The target is a rhodanese domain-containing protein from the unclassified Closterium peracerosum-strigosum-littorale complex.

Target sequence, possibly one domain of the protein: MASFATVPPSEAKTLLEASHTFLDVRTEEEFAKSHVAGAVNVAVMTGDPHKGASEKRSDFLDIVKSKFKPDTPLVVSCGAGRRAAVAATDLVEAGFTKVVSLEGGLKAWKGEGYALVE

Starting nanobody (VHH), numbered sequentially along the chain: QVQLQESGGGLVQAGGSLRLSCAASGRTDSIGIMGWFRQAPGTEREFVAAILWSIGLPYYADSVKGRFTISIDKAKNTVYLQMNSLKPEDTAVYYCAALVRLSRRRSERYWGQGTQVTVSS

Folding the sequences together gives this model.
């Protein structure tokens, strides 16, 4: 069974230093307001689940596969960690082999004082 | 607290191999990542390789991919760096690093004292 690890912000920061790509699975609107520098945005849900009805996007995997090879090292993140877990699960089931999820999402990242850009 | 003890550094001819070891002791039950950094004189410490402790997932700097292999022995709390096809530009002090989880959100980084690797032509 395919699996992924969940890592705290300090480990995610170290993995970014190791040439990981930060995959931000929040909405385009959330991403535009602030994000980790160099992150790639591919929304996994049609909207923020905390702000209303939202569904998993049927094209999520197609978009990610168009951007990354299955062995591309990815740190998957969202606002608080839930969407990232959904996305990471889909990615490992689709054959991605180097996937980790950011514990606590960008909320935890910001809480550790790590930088965000607009 | 975690203490890191590196070994395996030394002088080697270009094209040769070395194996670095780093044994962790103390509070080792919450290790998240172990890895290696290096620093040549007049430069910043740069990433070489890391391994995610829970599932053994390795990561490498582009400059060492295909030549270096990182591995772990969880029973000994030890990380290894097998360095093959060494080049003069690999000359540096190599530092073991460990990220140890203090909580769900916070880790603390520990460093070894460093071991010198010198690659002569």
């Amino acid at each position: 069974m395919a699996s992924f690890a969940t890592v705290p912000p300090s480990e995610a920061k170290t993995l970014l230093e190791a040439s990981h790509t930060f995959l931000d699975v929040r909405t385009e609107e959330e991403f535009a307001k602030s994000h980790v520098a160099g992150a790639v945005n591919v929304a996994v849900m049609t909207g923020d689940p905390h702000k209303g009805a939202s569904e998993k996007r049927s094209d999520f995997l197609d978009i990610v596969k168009s951007k990354f090879k299955p062995d591309t090292p990815l740190v998957v993140s969202c606002g608080a960690g839930r969407r990232a877990a959904v996305a990471a699960t889909d990615l490992v089931e689709a054959g991605f082999t180097k996937v980790v999820s950011l514990e606590g999402g960008l909320k935890a990242w910001k809480g550790e004082g790590y930088a965000l850009v607009e | 607290q975690v203490q890191l003890q590196e070994s395996g550094g030394g002088l080697v001819q270009a094209g040769g191999s070395l194996r670095l070891s780093c044994a962790a002791s103390g509070r080792t039950d919450s290790i998240g990542i172990m890895g290696w950094f290096r620093q040549a004189p007049g430069t910043e410490r740069e990433f070489v390789a890391a391994i995610l402790w829970s599932i053994g997932l390795p990561y490498y700097a582009d400059s060492v991919k295909g030549r270096f292999t990182i591995s772990i022995d969880k029973a000994k709390n030890t990380v290894y760096l097998q360095m093959n096809s060494l080049k003069p530009e690999d000359t540096a002090v190599y530092y073991c690093a460990a990220l140890v989880r203090l909580s769900r959100r916070r880790s603390e980084r520990y460093w070894g004292q460093g071991t010198q690797v010198t690659v002569s032509s």

All structures and binding effects described here are computed predictions, not measurements.

The first design swaps Arg109Lys in the binder's CDR3 and is predicted to be neutral, so the starting nanobody remains the parent sequence, the best so far and the basis for the next swap. Arg109 forms a hydrogen bond with target Thr14 and a salt bridge with Glu17, whereas lysine only grazes them. Binder Leu52 also loses contact with target Ala5. These interactions seem to count for little.

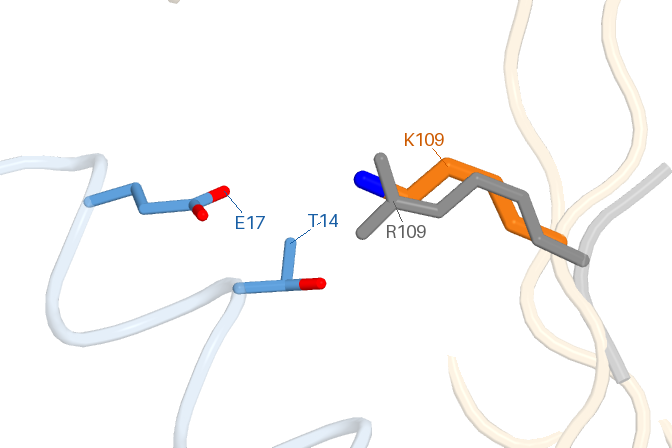
Arg109Lys beside target Thr14 and Glu17, with the old side chain in gray, the new one in orange and target residues in blue. Dashes in these pictures mark polar contacts in a single prediction; the text goes by what most predictions agree on, which may be fewer bonds.

Ser107Tyr, also in CDR3, ranks lower than the parent sequence. The small serine hydrogen-bonds to Ser10 on a target helix. With tyrosine, the nanobody cannot be placed reliably on the target, perhaps because the ring needs more room than this site offers.

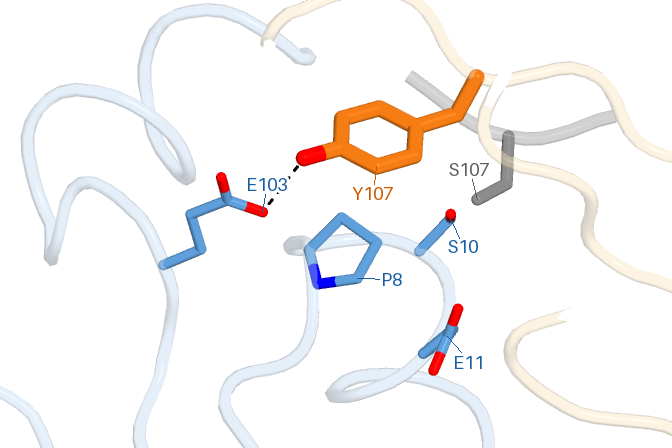
Ser107Tyr with target Pro8, Ser10, Glu11 and Glu103.

The pair Leu52Val/Arg104Phe is predicted to be deleterious. In the parent sequence, CDR2 Leu52 rests against target Ala5 and Val7, and CDR3 Arg104 forms a salt bridge with target Glu103. The variant has no dependable binding geometry. Phenylalanine cannot pair with a carboxylate, but this design alone does not separate the two swaps.

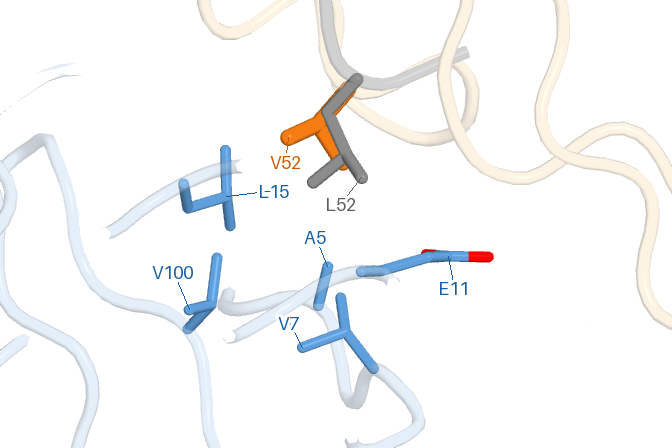
Leu52Val with target Ala5, Val7, Glu11, Leu15 and Val100.

With Gly32Leu in CDR1, predicted affinity is lower. The glycine only brushes target Glu11, and the leucine variant yields no trustworthy complex. Leucine may crowd the site, or the loop may need a backbone shape that glycine adopts more easily.

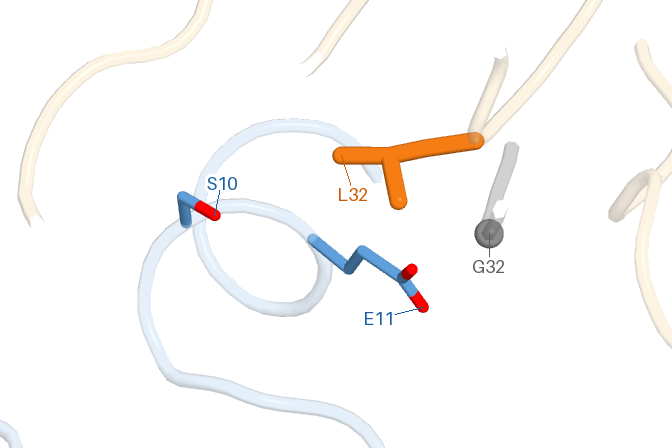
Gly32Leu near target Ser10 and Glu11.

Ile33Phe/Tyr59Glu ranks lower. CDR1 Ile33 lies against target Glu11 and Leu15, while CDR2 Tyr59 contacts target Leu15, His20 and Pro73 and hydrogen-bonds to His20. The variant's placement is uncertain. Either extra bulk at 33 or a negative charge near the hydrophobic Leu15 could be responsible.

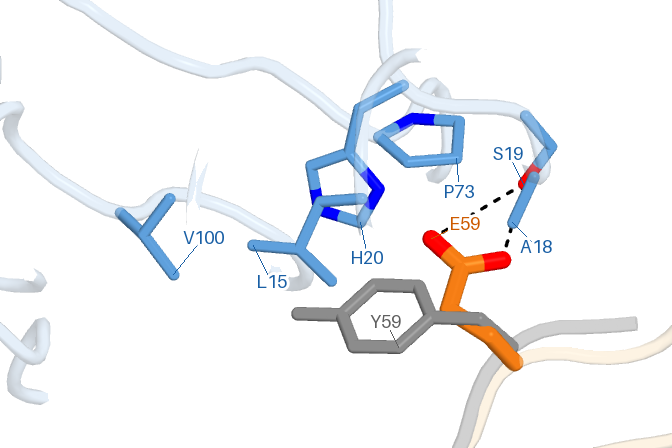
Tyr59Glu with target Leu15, Ala18, Ser19, His20 and Pro73.

Tyr59Gln/Arg105Tyr ranks higher and becomes the parent sequence. Binder Gln59 gives up target Pro73 but still touches Leu15 and His20, and its neutral amide suits hydrogen bonding to both Ser19 and His20. In CDR3, Arg105 touched only target Ala108, whereas the broad tyrosine ring also covers Glu103 and Gly104.

Nearby, binder Arg104 settles against target Glu103 and binder Arg106 gains a salt bridge with Glu112, although Arg109 loses its bridge to Glu17. Either swap, or both, could account for the gain.

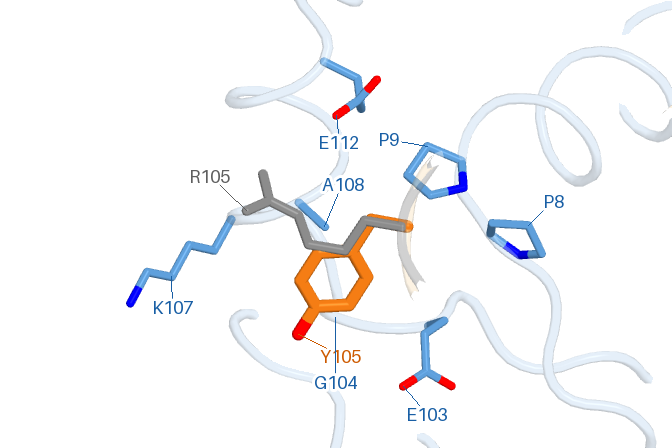
Arg105Tyr with target Pro8, Pro9, Glu103, Gly104, Ala108 and Glu112.

Predicted affinity is much lower for Tyr105Pro/Ser107Gln, and no reliable complex emerges. The design replaces both the ring covering target Glu103, Gly104 and Ala108 and the serine bonded to target Ser10. Proline restricts the backbone and glutamine needs more space than serine, so either might disturb CDR3.

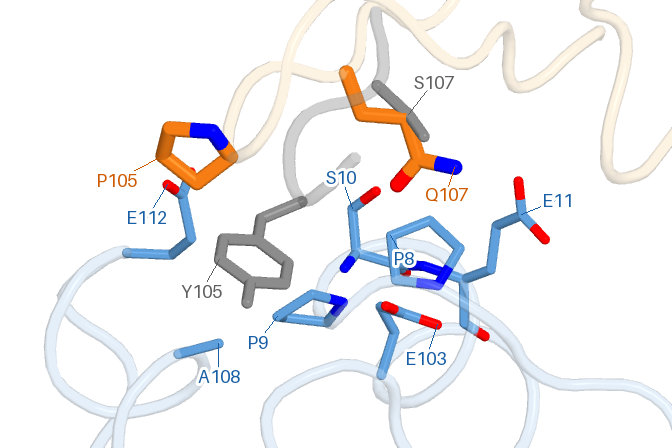
Tyr105Pro/Ser107Gln laid onto the parent sequence's pose, with target Pro9, Ser10, Glu11, Glu103, Ala108 and Glu112.

Leu52Val/Leu102Val is predicted to be beneficial, and both swaps are carried forward. Binder residue 52 trades target Val7 for Leu15, keeping a hydrophobic partner with a shorter side chain. CDR3 residue 102 has no lasting target contact as either leucine or valine, so any effect it has is probably indirect.

Elsewhere, binder Ile55 gains contact with target Phe4, and binder Ser107 shifts its hydrogen bond from target Ser10 to Glu11, which it now lies against. Neither swap can be credited alone. Still, valine is acceptable at 52 here, which casts suspicion on Arg104Phe in the earlier pair.

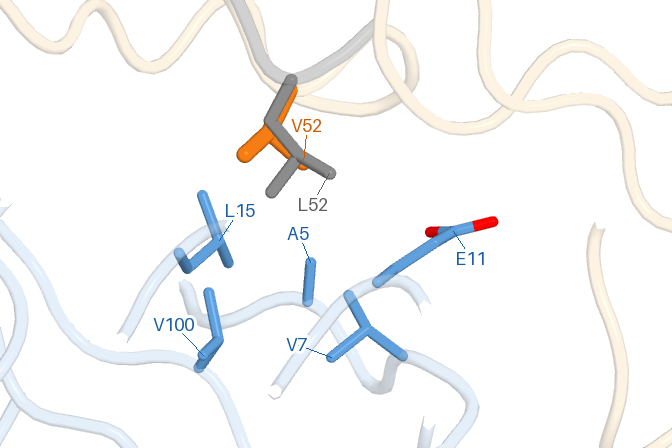
Leu52Val with target Ala5, Val7, Glu11, Leu15 and Val100.

Tyr105Arg, which restores the starting residue, ranks much lower. In the parent sequence, the tyrosine now spans target Pro9, Glu103, Gly104, Ala108 and Glu112, and arginine retains only Ala108. Binder Arg104 also loses its salt bridge to Glu103, and binder Ser107 no longer nestles against Glu11.

This single swap isolates the value of Tyr105. Despite the neighboring glutamates, the patch appears to prefer a flat ring to a positive charge, and that ring may also steady the rest of the loop.

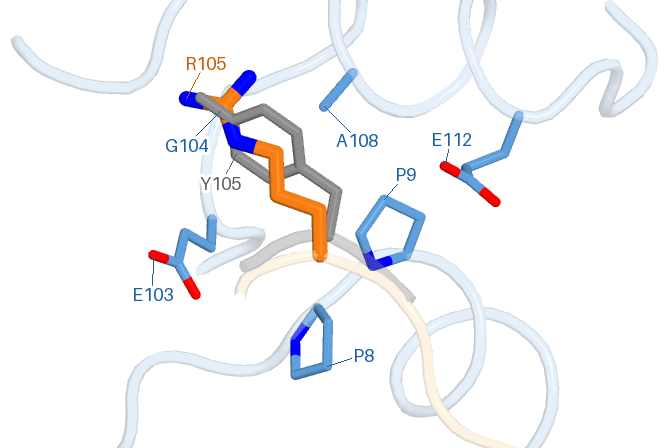
Tyr105Arg with target Pro9, Glu103, Gly104, Ala108 and Glu112.

Leu57Ser in CDR2 ranks higher and gives the new parent sequence. Leucine leaned on target Lys98, while serine only skims Thr97 and Lys98. The adjacent binder Pro58 gains a backbone hydrogen bond to Lys98, although binder Ile55 loses its contact with Phe4 and Gln59 its packing against His20. A smaller, polar side chain may let the backbone approach the target, a gain that seems to outweigh the lost packing.

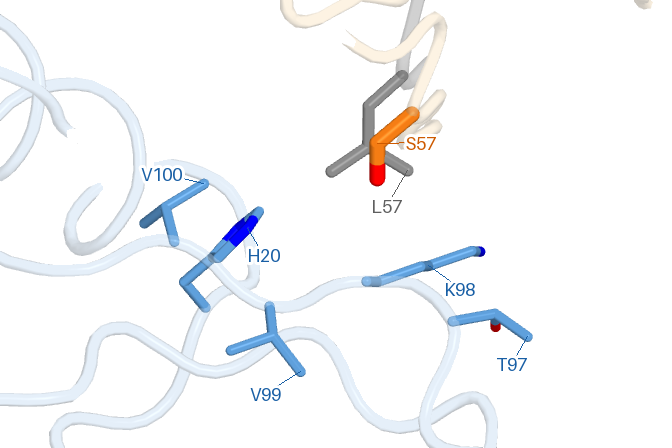
Leu57Ser with target His20, Thr97, Lys98, Val99 and Val100.

Ile55Asn, in the same loop, is predicted to be strongly deleterious. Isoleucine sits against Ala5 on a target strand, whereas asparagine makes only glancing contact with Ser3, Phe4, Ala5 and Val99. This largely nonpolar patch probably offers an amide little in return for shedding its water.

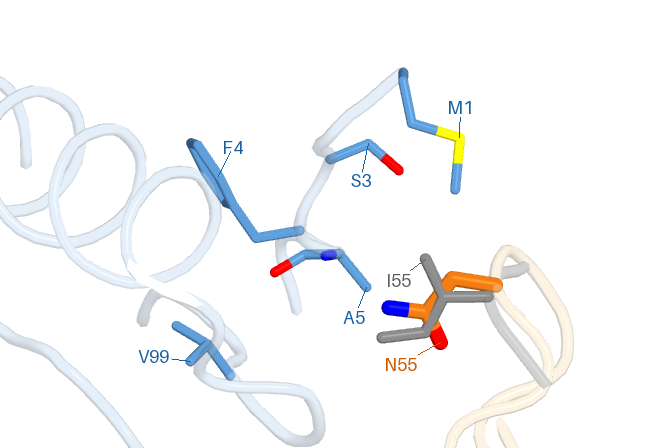
Ile55Asn with target Ser3, Phe4, Ala5 and Val99.

For Val52Phe/Tyr105Lys, predicted affinity is far lower, and the binding mode is unresolved. Binder Val52 fits against target Leu15 and Val100, where phenylalanine may be too large. Lysine at 105 removes the ring lying between target Pro9 and Ala108. That loss could be enough, given the arginine result, so the cost of Phe52 is unknown.

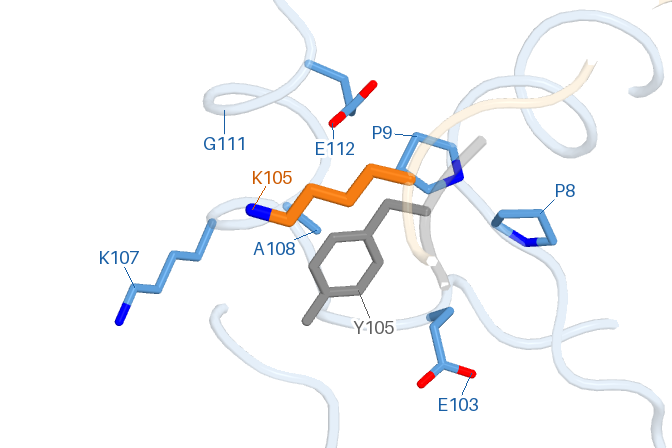
Tyr105Lys laid onto the parent sequence's pose, with target Pro9, Glu103, Lys107, Ala108 and Glu112.

Arg104Ser ranks far below the parent sequence. The binder's arginine both lies along target Glu103 and pairs with its charge. Serine, short and neutral, makes only faint contact with Pro8 and Glu103. Binder Gln59 regains its packing against target His20, but this does not compensate. Reach and positive charge both seem useful at 104.

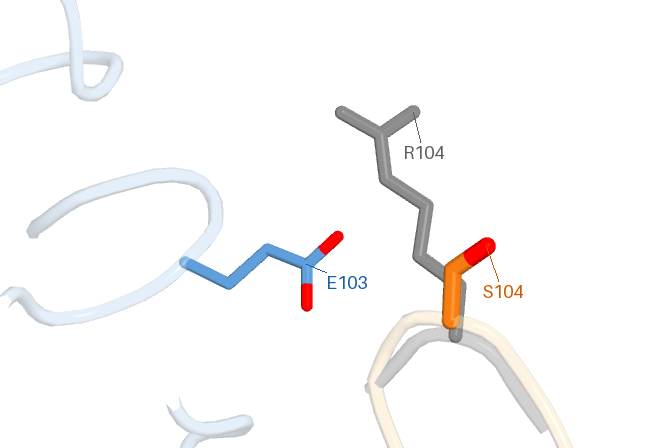
Arg104Ser opposite target Glu103.

Ile55Arg/Tyr105Arg is predicted to be highly deleterious and gives no credible docked structure. It replaces the binder's hydrophobic contact with target Ala5 and its aromatic cover over Pro9, Gly104 and Ala108 with charged side chains. Tyr105Arg was already costly alone, so this says little about arginine at 55.

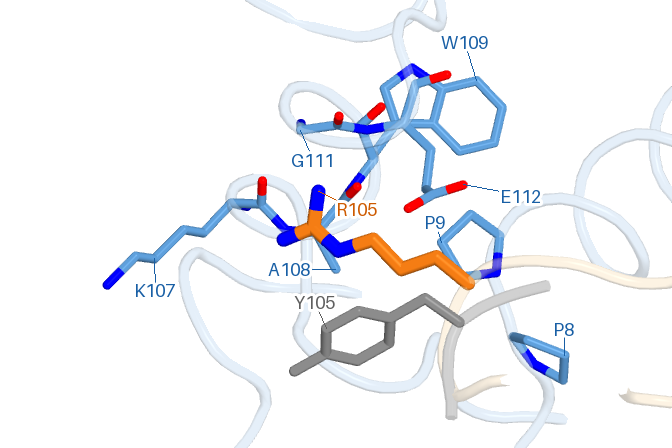
Tyr105Arg laid onto the parent sequence's pose, with target Pro8, Pro9, Lys107, Ala108, Trp109 and Glu112.

Tyr105Arg/Ser107Val also ranks much lower, with the nanobody's position left in doubt. In the parent sequence, Ser107 makes a backbone hydrogen bond to target Ser10 and both touches and hydrogen-bonds to Glu11. Valine has no hydroxyl to offer this polar site, but the simultaneous loss of Tyr105 obscures its effect.

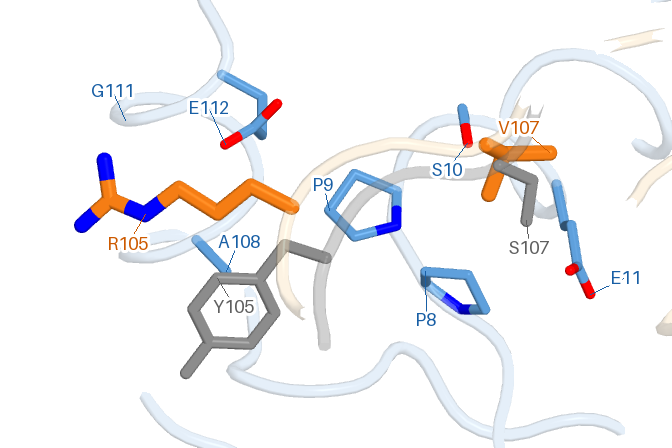
Tyr105Arg/Ser107Val laid onto the parent sequence's pose, with target Pro9, Ser10, Glu11, Ala108 and Glu112.

Arg101Tyr in CDR3 makes predicted affinity much lower. The arginine hydrogen-bonds to the backbone of target Thr6, rests against Pro8 and Glu11, and forms a salt bridge with Glu11. The tyrosine variant cannot be positioned with confidence. Unlike 105, this position appears to need arginine's charge and multiple hydrogen-bond donors, which a ring cannot replace.

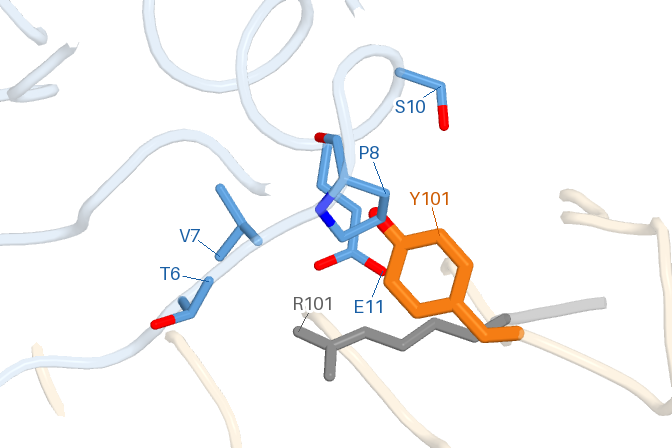
Arg101Tyr laid onto the parent sequence's pose, with target Thr6, Val7, Pro8, Ser10 and Glu11.

Arg104Asn/Ser107His is predicted to be strongly deleterious, and no convincing complex forms. Asparagine cannot reproduce the salt bridge to target Glu103, and histidine may crowd target Ser10 and Glu11, where serine fits closely. The blame cannot be divided, but both explanations agree with the single swaps at these positions.

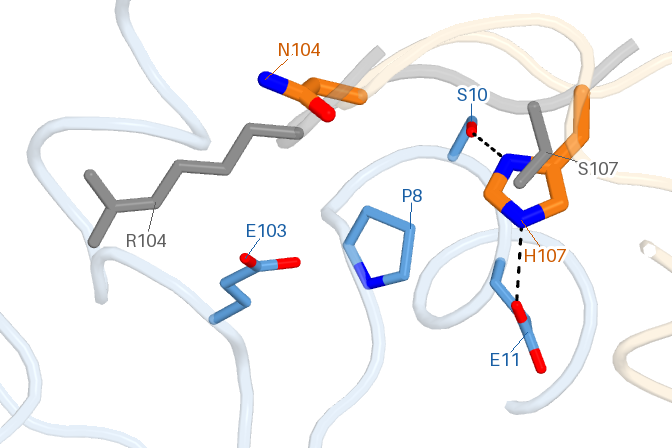
Arg104Asn/Ser107His with target Pro8, Ser10, Glu11 and Glu103.

Arg106Ser ranks lower, and the parent sequence is kept. The salt bridge from this CDR3 arginine to target Glu112 gives way to marginal contacts with Pro8, Ser10 and Glu112, and binder Ser107 loses its packing against Glu11. The penalty is smaller than for serine at 104, suggesting a useful but less central charge pair.

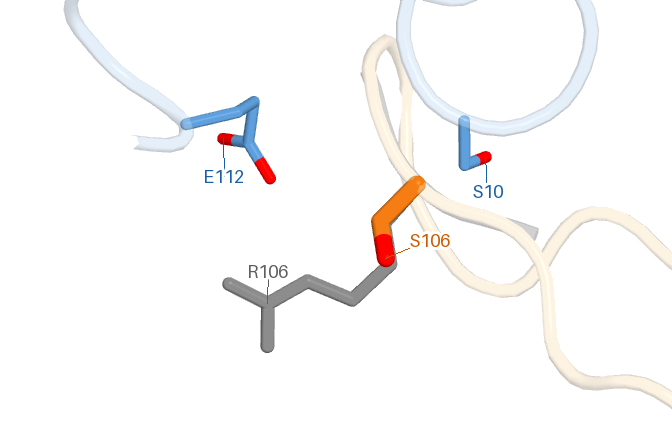
Arg106Ser with target Ser10 and Glu112.

The best design overall carries Leu52Val/Leu57Ser/Tyr59Gln/Leu102Val/Arg105Tyr. It ranks far higher than the starting nanobody, and its predicted interface is moderately confident.

Its sequence is: QVQLQESGGGLVQAGGSLRLSCAASGRTDSIGIMGWFRQAPGTEREFVAAIVWSIGSPQYADSVKGRFTISIDKAKNTVYLQMNSLKPEDTAVYYCAALVRVSRYRSERYWGQGTQVTVSS

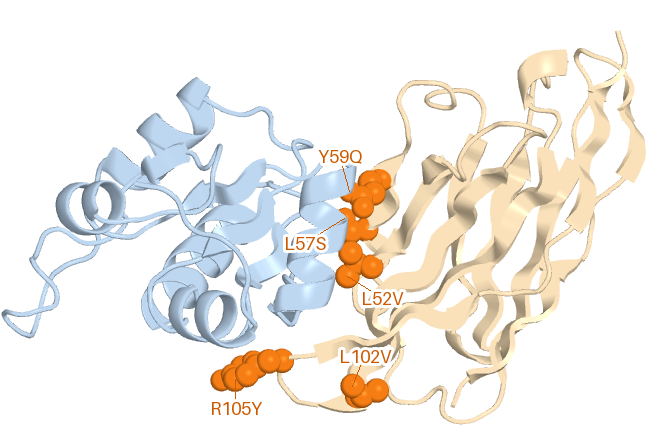
The final complex, with the target in pale blue, the binder in pale orange and side chains that differ from the start as orange spheres.

For this target, the predictions favor a CDR3 that matches glutamates with arginines: binder Arg101 with target Glu11, Arg104 with Glu103 and, less critically, Arg106 with Glu112. Among them, binder position 105 favors tyrosine, spread across target Pro9, Glu103, Gly104, Ala108 and Glu112. Position 107 does best with a small, polar serine beside target Ser10 and Glu11, while 109 tolerates lysine in place of arginine in the starting design.

In CDR2, the predictions favor a hydrophobic residue at 55 against target Ala5 and a small, polar one at 57, which may help the neighboring backbone reach Lys98. Binder Val52 against target Leu15 and Val100, and Gln59 bonded to Ser19 and His20, fit well, though each arrived with another swap. Binder Ile33, Phe47 and Leu99 complete the contact along the target helix bearing Glu11, Thr14, Leu15 and Ala18, but none was tested alone.

The predictions argue against bulky side chains at binder positions 32 and 107, a polar amide at 55, trading the ring at 105 for a positive charge, and giving up the arginines at 101, 104 and 106.